# Shaping a nanobody against a bacterial nucleotidyl transferase domain

A tyrosine on one of the target's helices, flanked by hydrophobic residues, is the landmark of this site. The target is a bacterial polymerase nucleotidyl transferase domain-containing protein, and the binder is a nanobody. All structures and outcomes here are predicted rather than measured, and real binding may differ.

Target sequence: MIDLNKIKSILIQLKPELLLKYPIASIGLFGSVVRDDFNTNSDIDIIVDFNGNIGIEFVTLAEELEQKLNRKVDLVSRGGIKQKYFNVIEPEIIYV

Starting nanobody: EVQLVESGGGLVQAGGSLRLSCVASGIFLRFIPVAWYRQPPGNERDWVATILASYTFYADSVKGRFTVSRDNAKNTLYLQMNSLEPEDTATYYCWDDVREIWGQGTLVTVSS

The two are predicted to dock like this:
Amino acid sequence: MIDLNKIKSILIQLKPELLLKYPIASIGLFGSVVRDDFNTNSDIDIIVDFNGNIGIEFVTLAEELEQKLNRKVDLVSRGGIKQKYFNVIEPEIIYV
Amino acid sequence: EVQLVESGGGLVQAGGSLRLSCVASGIFLRFIPVAWYRQPPGNERDWVATILASYTFYADSVKGRFTVSRDNAKNTLYLQMNSLEPEDTATYYCWDDVREIWGQGTLVTVSS
């Protein structure tokens, strides 16, 4: 079973390449992967904030992350969700 | 064009169960907060449940009885409703909380 530390390590290694391809300001893990209820069937929850325009590249980014992590990814845009949802997520986010 | 289409409503006796579905087109549910609301006869729409990524949120009145879930492959939102009470009688709506788009609704009637 892949764990939080391994997922963090993979993202840290990927981040420089991702920053060249996508207008990413920050990237973080949240959800079950940072909690005790992560299992072999869980999706990896990732939140990103962008410092530029993003269109169809959002889907491409999600697919690239899935390929590199060998796991389904729930990719959430910080700018795409209301503050009330971010307030719940924010305390557990682990930024890489 | 974004569309949300609910189904699965009907008449059920108190204590029964029902599963609602909401099929989305034109958007991917996996990337957004998506919710169930309900409108009891003669009342305003009330929030029921929200799913965002792996997070689920519930109104106090449905906690422990209702379960929201999502099938990303089918782009479908579900609401499993157990231990139904007459007070759960309402039209249930799917809601895209980013684009602020409603589905057309599905009627659930719980008889005593």

Numbering is sequential along each chain, not by an antibody scheme. Each variant makes one replacement in the template, the best nanobody so far, and is compared with it.

## 1. Asp97 to Gly

In CDR3, Asp97 forms a salt bridge with target Lys82 and a hydrogen bond with target Tyr85. Is the interaction likely to be reinforced by glycine here?

No, it is likely to be badly undermined, and Asp97 stays. No reliable pose emerges; the lost charge or a floppier loop could be responsible.

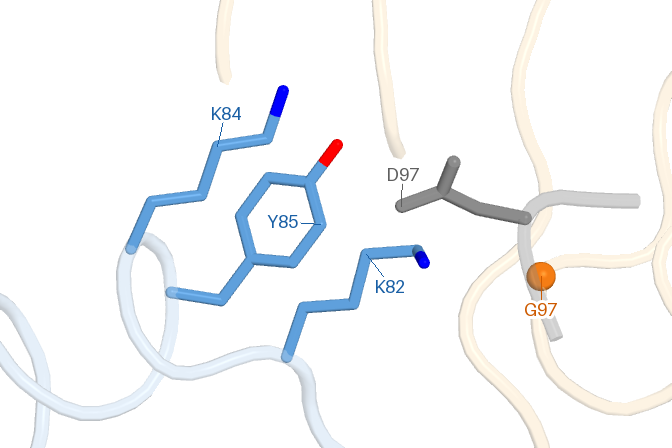
Asp97 to Gly, with the old residue gray, the new one orange, and target Lys82, Lys84 and Tyr85 blue. Each close-up shows one of several predicted models, with close polar atoms joined by dashes; the description keeps to bonds found in a majority of the models.

## 2. Thr50 to Ser

Thr50 of CDR2 rests against target Tyr85. What does serine do to predicted affinity?

It leaves it about unchanged, so the template stands. Serine keeps the contact and hydrogen-bonds to that tyrosine, suggesting that threonine's methyl group is dispensable.

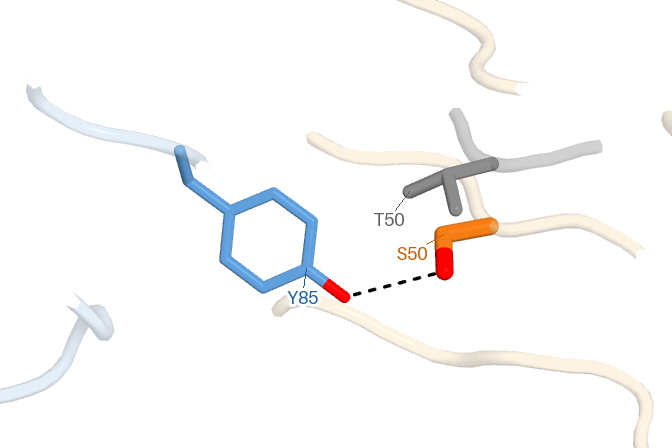
Thr50 to Ser beside target Tyr85.

## 3. Phe31 to Tyr

Phe31 of CDR1 lies on the target's hydrophobic Phe58, Ala62 and Leu75. Should tyrosine here be considered a gain-of-binding variant?

Yes, it gains predicted binding and becomes the template. The ring keeps the same partners. Elsewhere, binder Arg30 gains a salt bridge to target Asp74 while nearing the target's like-charged Lys72, binder Val98 meets target Gly80, and binder Asp97 leaves target Tyr85. Any benefit may therefore be indirect.

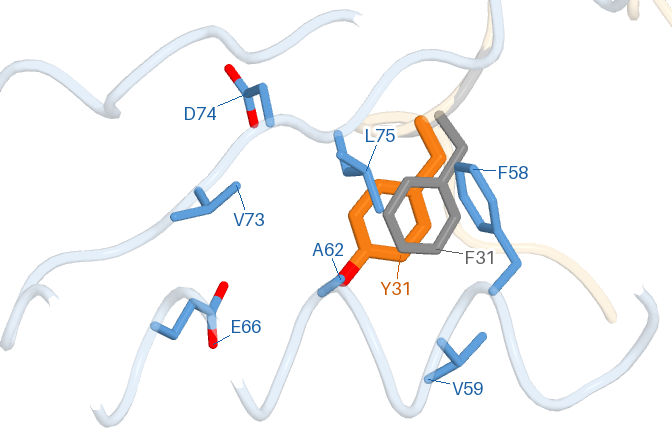
Phe31 to Tyr among target residues including Phe58, Ala62 and Leu75.

## 4. Ser54 to Tyr

Ser54 of CDR2 hydrogen-bonds to target Asp45 through both backbone and side chain. Is tyrosine likely to reinforce the interaction?

No, it likely undermines it, and serine remains. The ring reaches target Gly31 and Ser32, but both hydrogen bonds vanish and neighboring binder residues lose contacts. Its bulk probably displaces the loop.

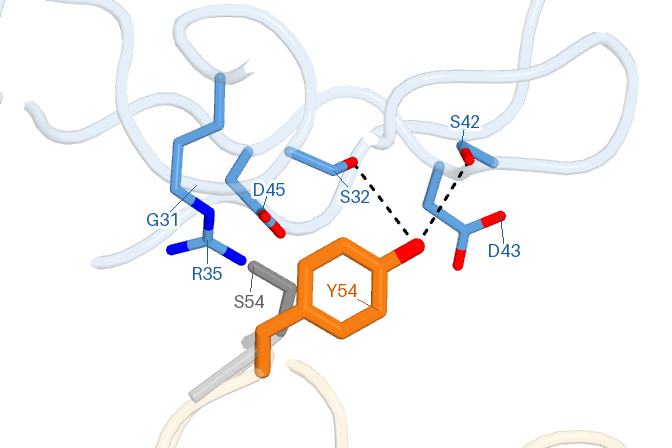
Ser54 to Tyr near target Gly31, Ser32 and Asp45.

## 5. Phe57 to Tyr

Phe57 of CDR2 touches target Tyr85 and Val88. What does tyrosine do to modelled affinity?

It lowers it, so phenylalanine stays. The new ring loses target Tyr85, and binder Thr50 loses its hydrogen bond to that residue, although binder Asp97 regains one. The added hydroxyl may fit poorly here.

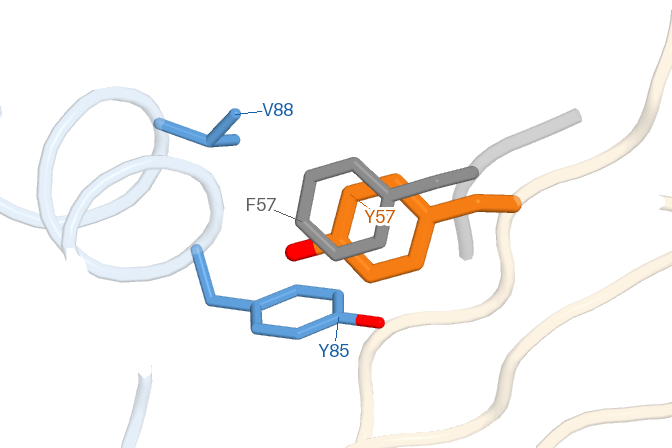
Phe57 to Tyr with target Tyr85 and Val88.

## 6. Leu52 to Arg

Leu52 of CDR2 nestles among target Val76, Ile81 and Tyr85. Should arginine count as a gain-of-binding replacement?

No, predicted binding falls sharply, and the variant is dropped. The nanobody cannot be placed with confidence, plausibly because a long, charged side chain is costly to bury among hydrophobic neighbors.

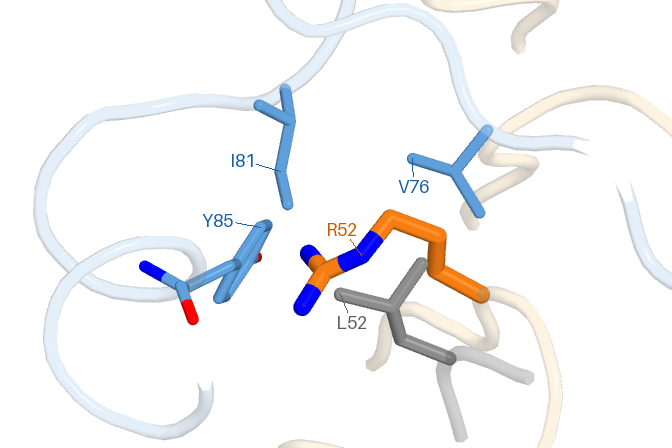
Leu52 to Arg with target Val76, Ile81 and Tyr85.

## 7. Thr50 to Met

In the present template, Thr50 both touches and hydrogen-bonds to target Tyr85. Is the interaction likely to be reinforced by methionine?

No, it is likely to be greatly weakened, and threonine stays. Methionine touches the ring without the hydrogen bond. Binder Leu52 also loses that ring, and binder Ser54 loses its backbone bond to target Asp45, suggesting that the longer side chain shifts CDR2.

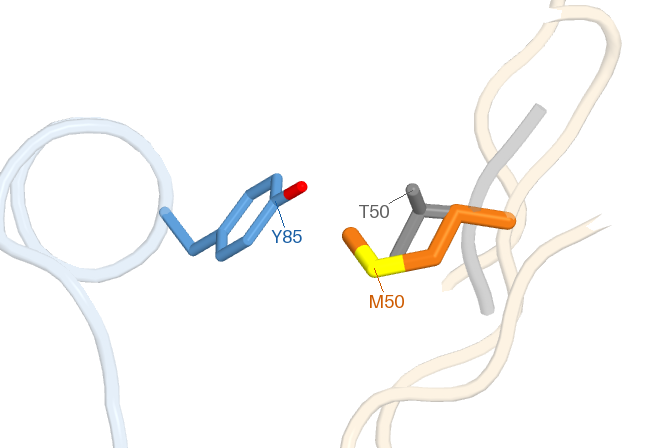
Thr50 to Met beside target Tyr85.

## 8. Tyr55 to Asn

Tyr55 of CDR2 spreads over target Phe30, Gly31, Val88, Ile89 and Glu92, hydrogen-bonding to the last. What does asparagine do to expected affinity?

It leaves it much the same, and the template is kept. Asparagine only grazes this surface, and binder Leu52 loses target Tyr85. Despite its broad contact, the ring at binder position 55 apparently contributes little overall.

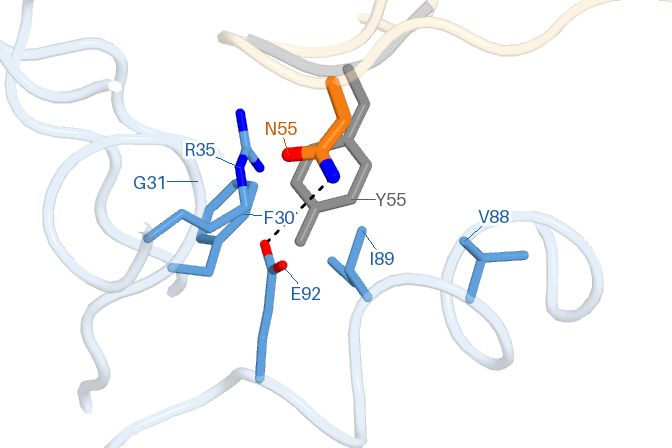
Tyr55 to Asn near target Phe30, Gly31, Ile89 and Glu92.

## 9. Leu52 to Ile

The template's Leu52 contacts target Val76, Ile81 and Tyr85. Should its isomer, isoleucine, be considered a gain-of-binding replacement?

Yes, it gains computed binding and is carried forward. Isoleucine trades target Val76 for Ile89, while binder Pro33 reaches target Gly80 and framework Asn72 hydrogen-bonds to target Asp74. Branching nearer the backbone may seat the nanobody more snugly.

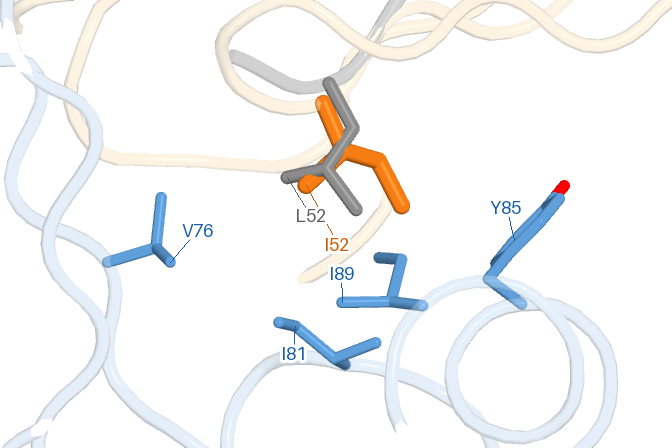
Leu52 to Ile among target Val76, Ile81, Tyr85 and Ile89.

## 10. Thr50 to Met

With Ile52 in the template, Thr50 still touches and hydrogen-bonds to target Tyr85. Is methionine likely to reinforce the interaction in this setting?

No, it likely undermines it, and is set aside. Binder Tyr31 picks up target Val59, but the hydrogen bond again disappears. Since serine is tolerated, this position seems to suit a small side chain with a hydroxyl.

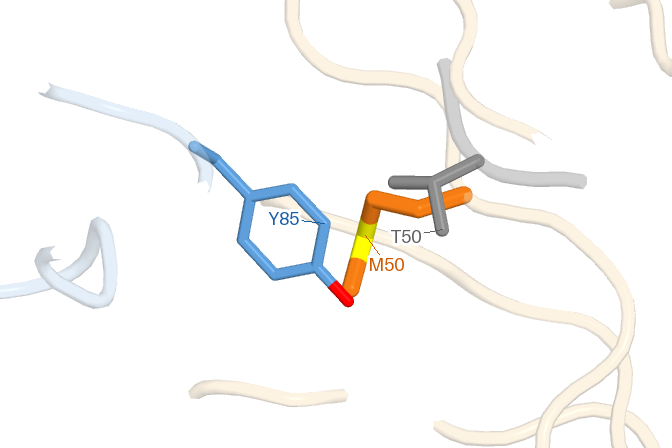
Thr50 to Met next to target Tyr85.

## 11. Tyr31 to Phe

Binder Tyr31 sits against target Phe58, Ala62 and Leu75. What does restoring phenylalanine do to predicted affinity?

It leaves it roughly unchanged, so tyrosine stays. The ring contacts persist, though binder Arg30 loses its salt bridge to target Asp74. The contacts do not explain why tyrosine's earlier advantage is absent here.

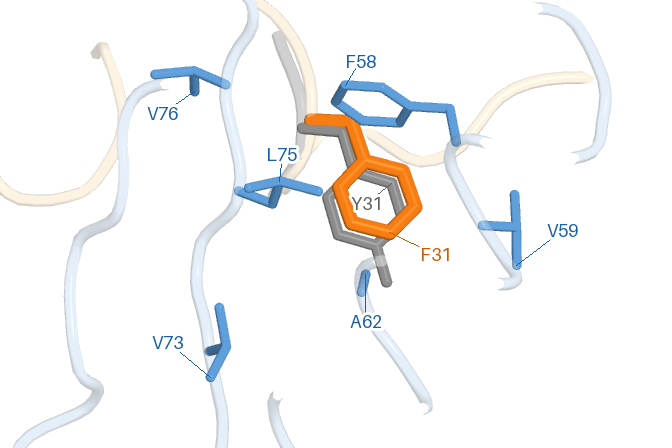
Tyr31 to Phe near target Phe58, Ala62 and Leu75.

## 12. Tyr55 to Lys

Binder Tyr55 now covers target Phe30, Gly31, Ile89 and Glu92, keeping its hydrogen bond to the glutamate. Should lysine here be considered a gain-of-binding variant?

Yes, it gains predicted binding and becomes the template. Lysine lies against target Phe30 and forms a salt bridge with target Glu92. That pairing probably outweighs repulsion from the target's nearby Arg35, and offers a charge that tyrosine and asparagine lack.

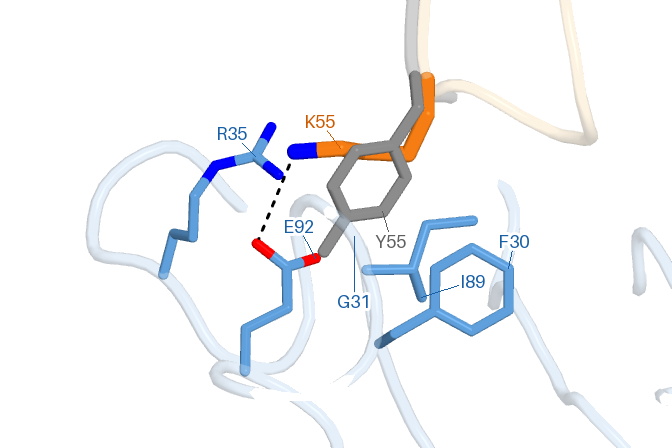
Tyr55 to Lys near target Phe30, Arg35 and Glu92.

## 13. Ile52 to Leu

Binder Ile52 fits against target Ile81, Tyr85 and Ile89. Is the interaction likely to be reinforced by a return to leucine?

No, it is likely to be severely undermined, and isoleucine remains. Leucine swaps target Ile89 back for Val76, while binder Pro33, Phe57 and Asn72 lose their links to target Gly80, Ile89 and Asp74, respectively. Shape appears to matter here as well as hydrophobicity.

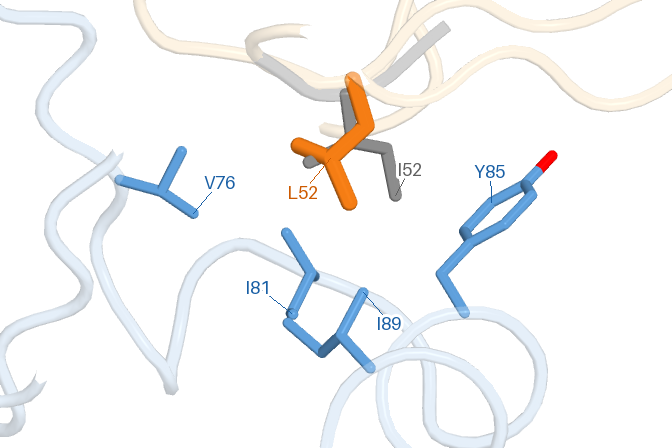
Ile52 to Leu among target Val76, Ile81, Tyr85 and Ile89.

## 14. Tyr31 to Phe

In the template carrying Lys55, Tyr31 still meets target Phe58, Ala62 and Leu75. What does phenylalanine do to modelled affinity now?

It makes little difference, and tyrosine is retained. The contacts are unchanged, suggesting that the ring does the work and the hydroxyl is optional in this template.

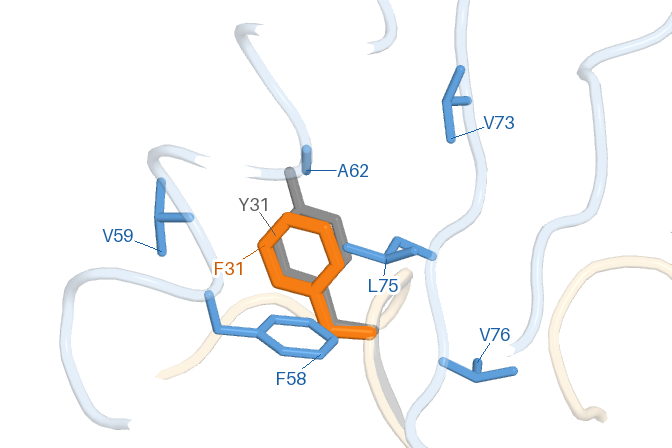
Tyr31 to Phe beside target Phe58, Ala62 and Leu75.

## 15. Ser54 to Gln

Binder Ser54 holds target Asp45 through backbone and side-chain hydrogen bonds. Should glutamine count as a gain-of-binding replacement?

No, the predicted loss is large, and serine stays. Glutamine keeps those bonds and adds one to the backbone of target Asp43, so the contacts alone do not explain the result. As with tyrosine, size may be the problem.

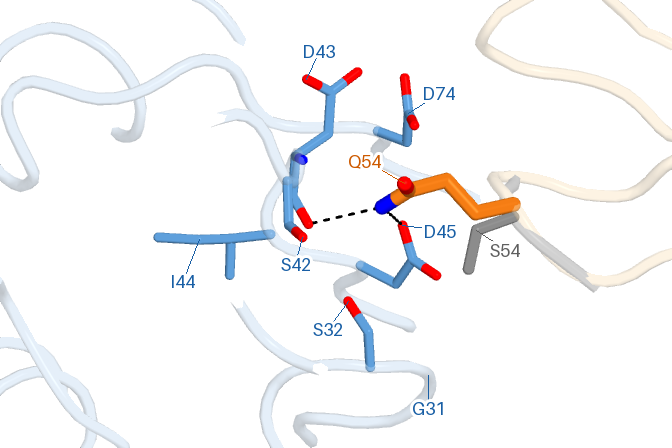
Ser54 to Gln near target Asp43, Asp45 and Asp74.

## 16. Leu29 to Ile

Leu29 of CDR1 makes no lasting contact with the target. Is isoleucine likely to reinforce the interaction?

No, it likely leaves it as is, and leucine is kept. Isoleucine finds no steady partner either, which probably explains the neutral result.

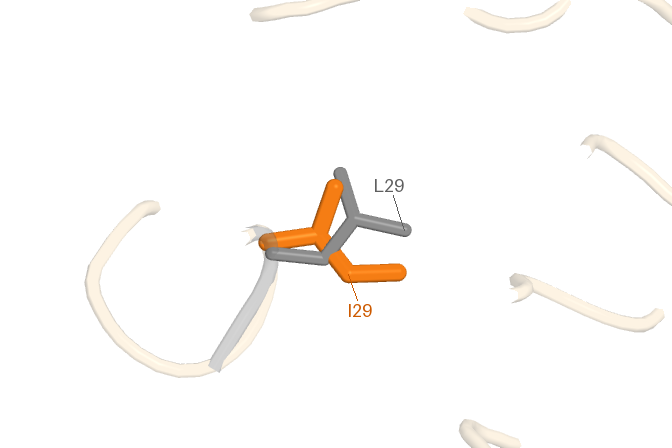
Leu29 to Ile, with no target residue close enough to show.

## What this target wants from a binder

The best design combines Phe31 to Tyr, Leu52 to Ile and Tyr55 to Lys. It is predicted to bind far better than the starting nanobody, with a confidently modelled interface.

Final nanobody: EVQLVESGGGLVQAGGSLRLSCVASGIFLRYIPVAWYRQPPGNERDWVATIIASKTFYADSVKGRFTVSRDNAKNTLYLQMNSLEPEDTATYYCWDDVREIWGQGTLVTVSS

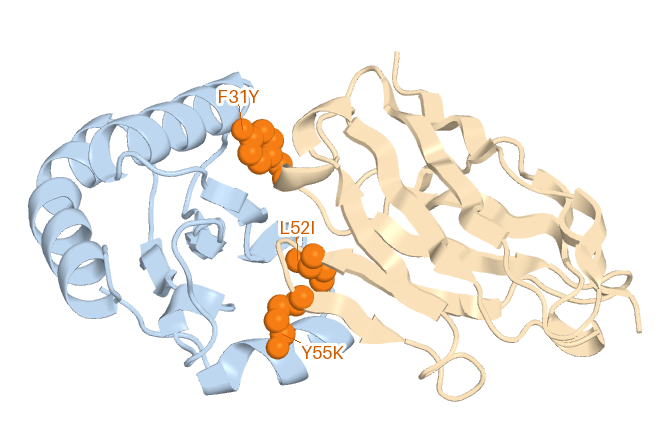
The final complex, with the target pale blue, the binder pale orange and the replaced side chains as orange spheres.

The predictions favor a CDR2 fitted closely around target Tyr85 and its hydrophobic neighbors: threonine or serine at binder position 50, isoleucine at 52 and phenylalanine at 57. They also favor a small serine at 54 for target Asp45, and lysine at 55 for target Glu92.

Beyond CDR2, they favor aspartate at binder position 97, opposite target Lys82, and accept either tyrosine or phenylalanine at 31, against target Phe58, Ala62 and Leu75. Binder Arg30 pairs with target Glu66 and Asp74, and binder Arg70 with the latter, though neither arginine is tested by replacement.

In the binder, the predictions disfavor larger side chains at 50 and 54, arginine or leucine at 52, tyrosine at 57 and glycine at 97.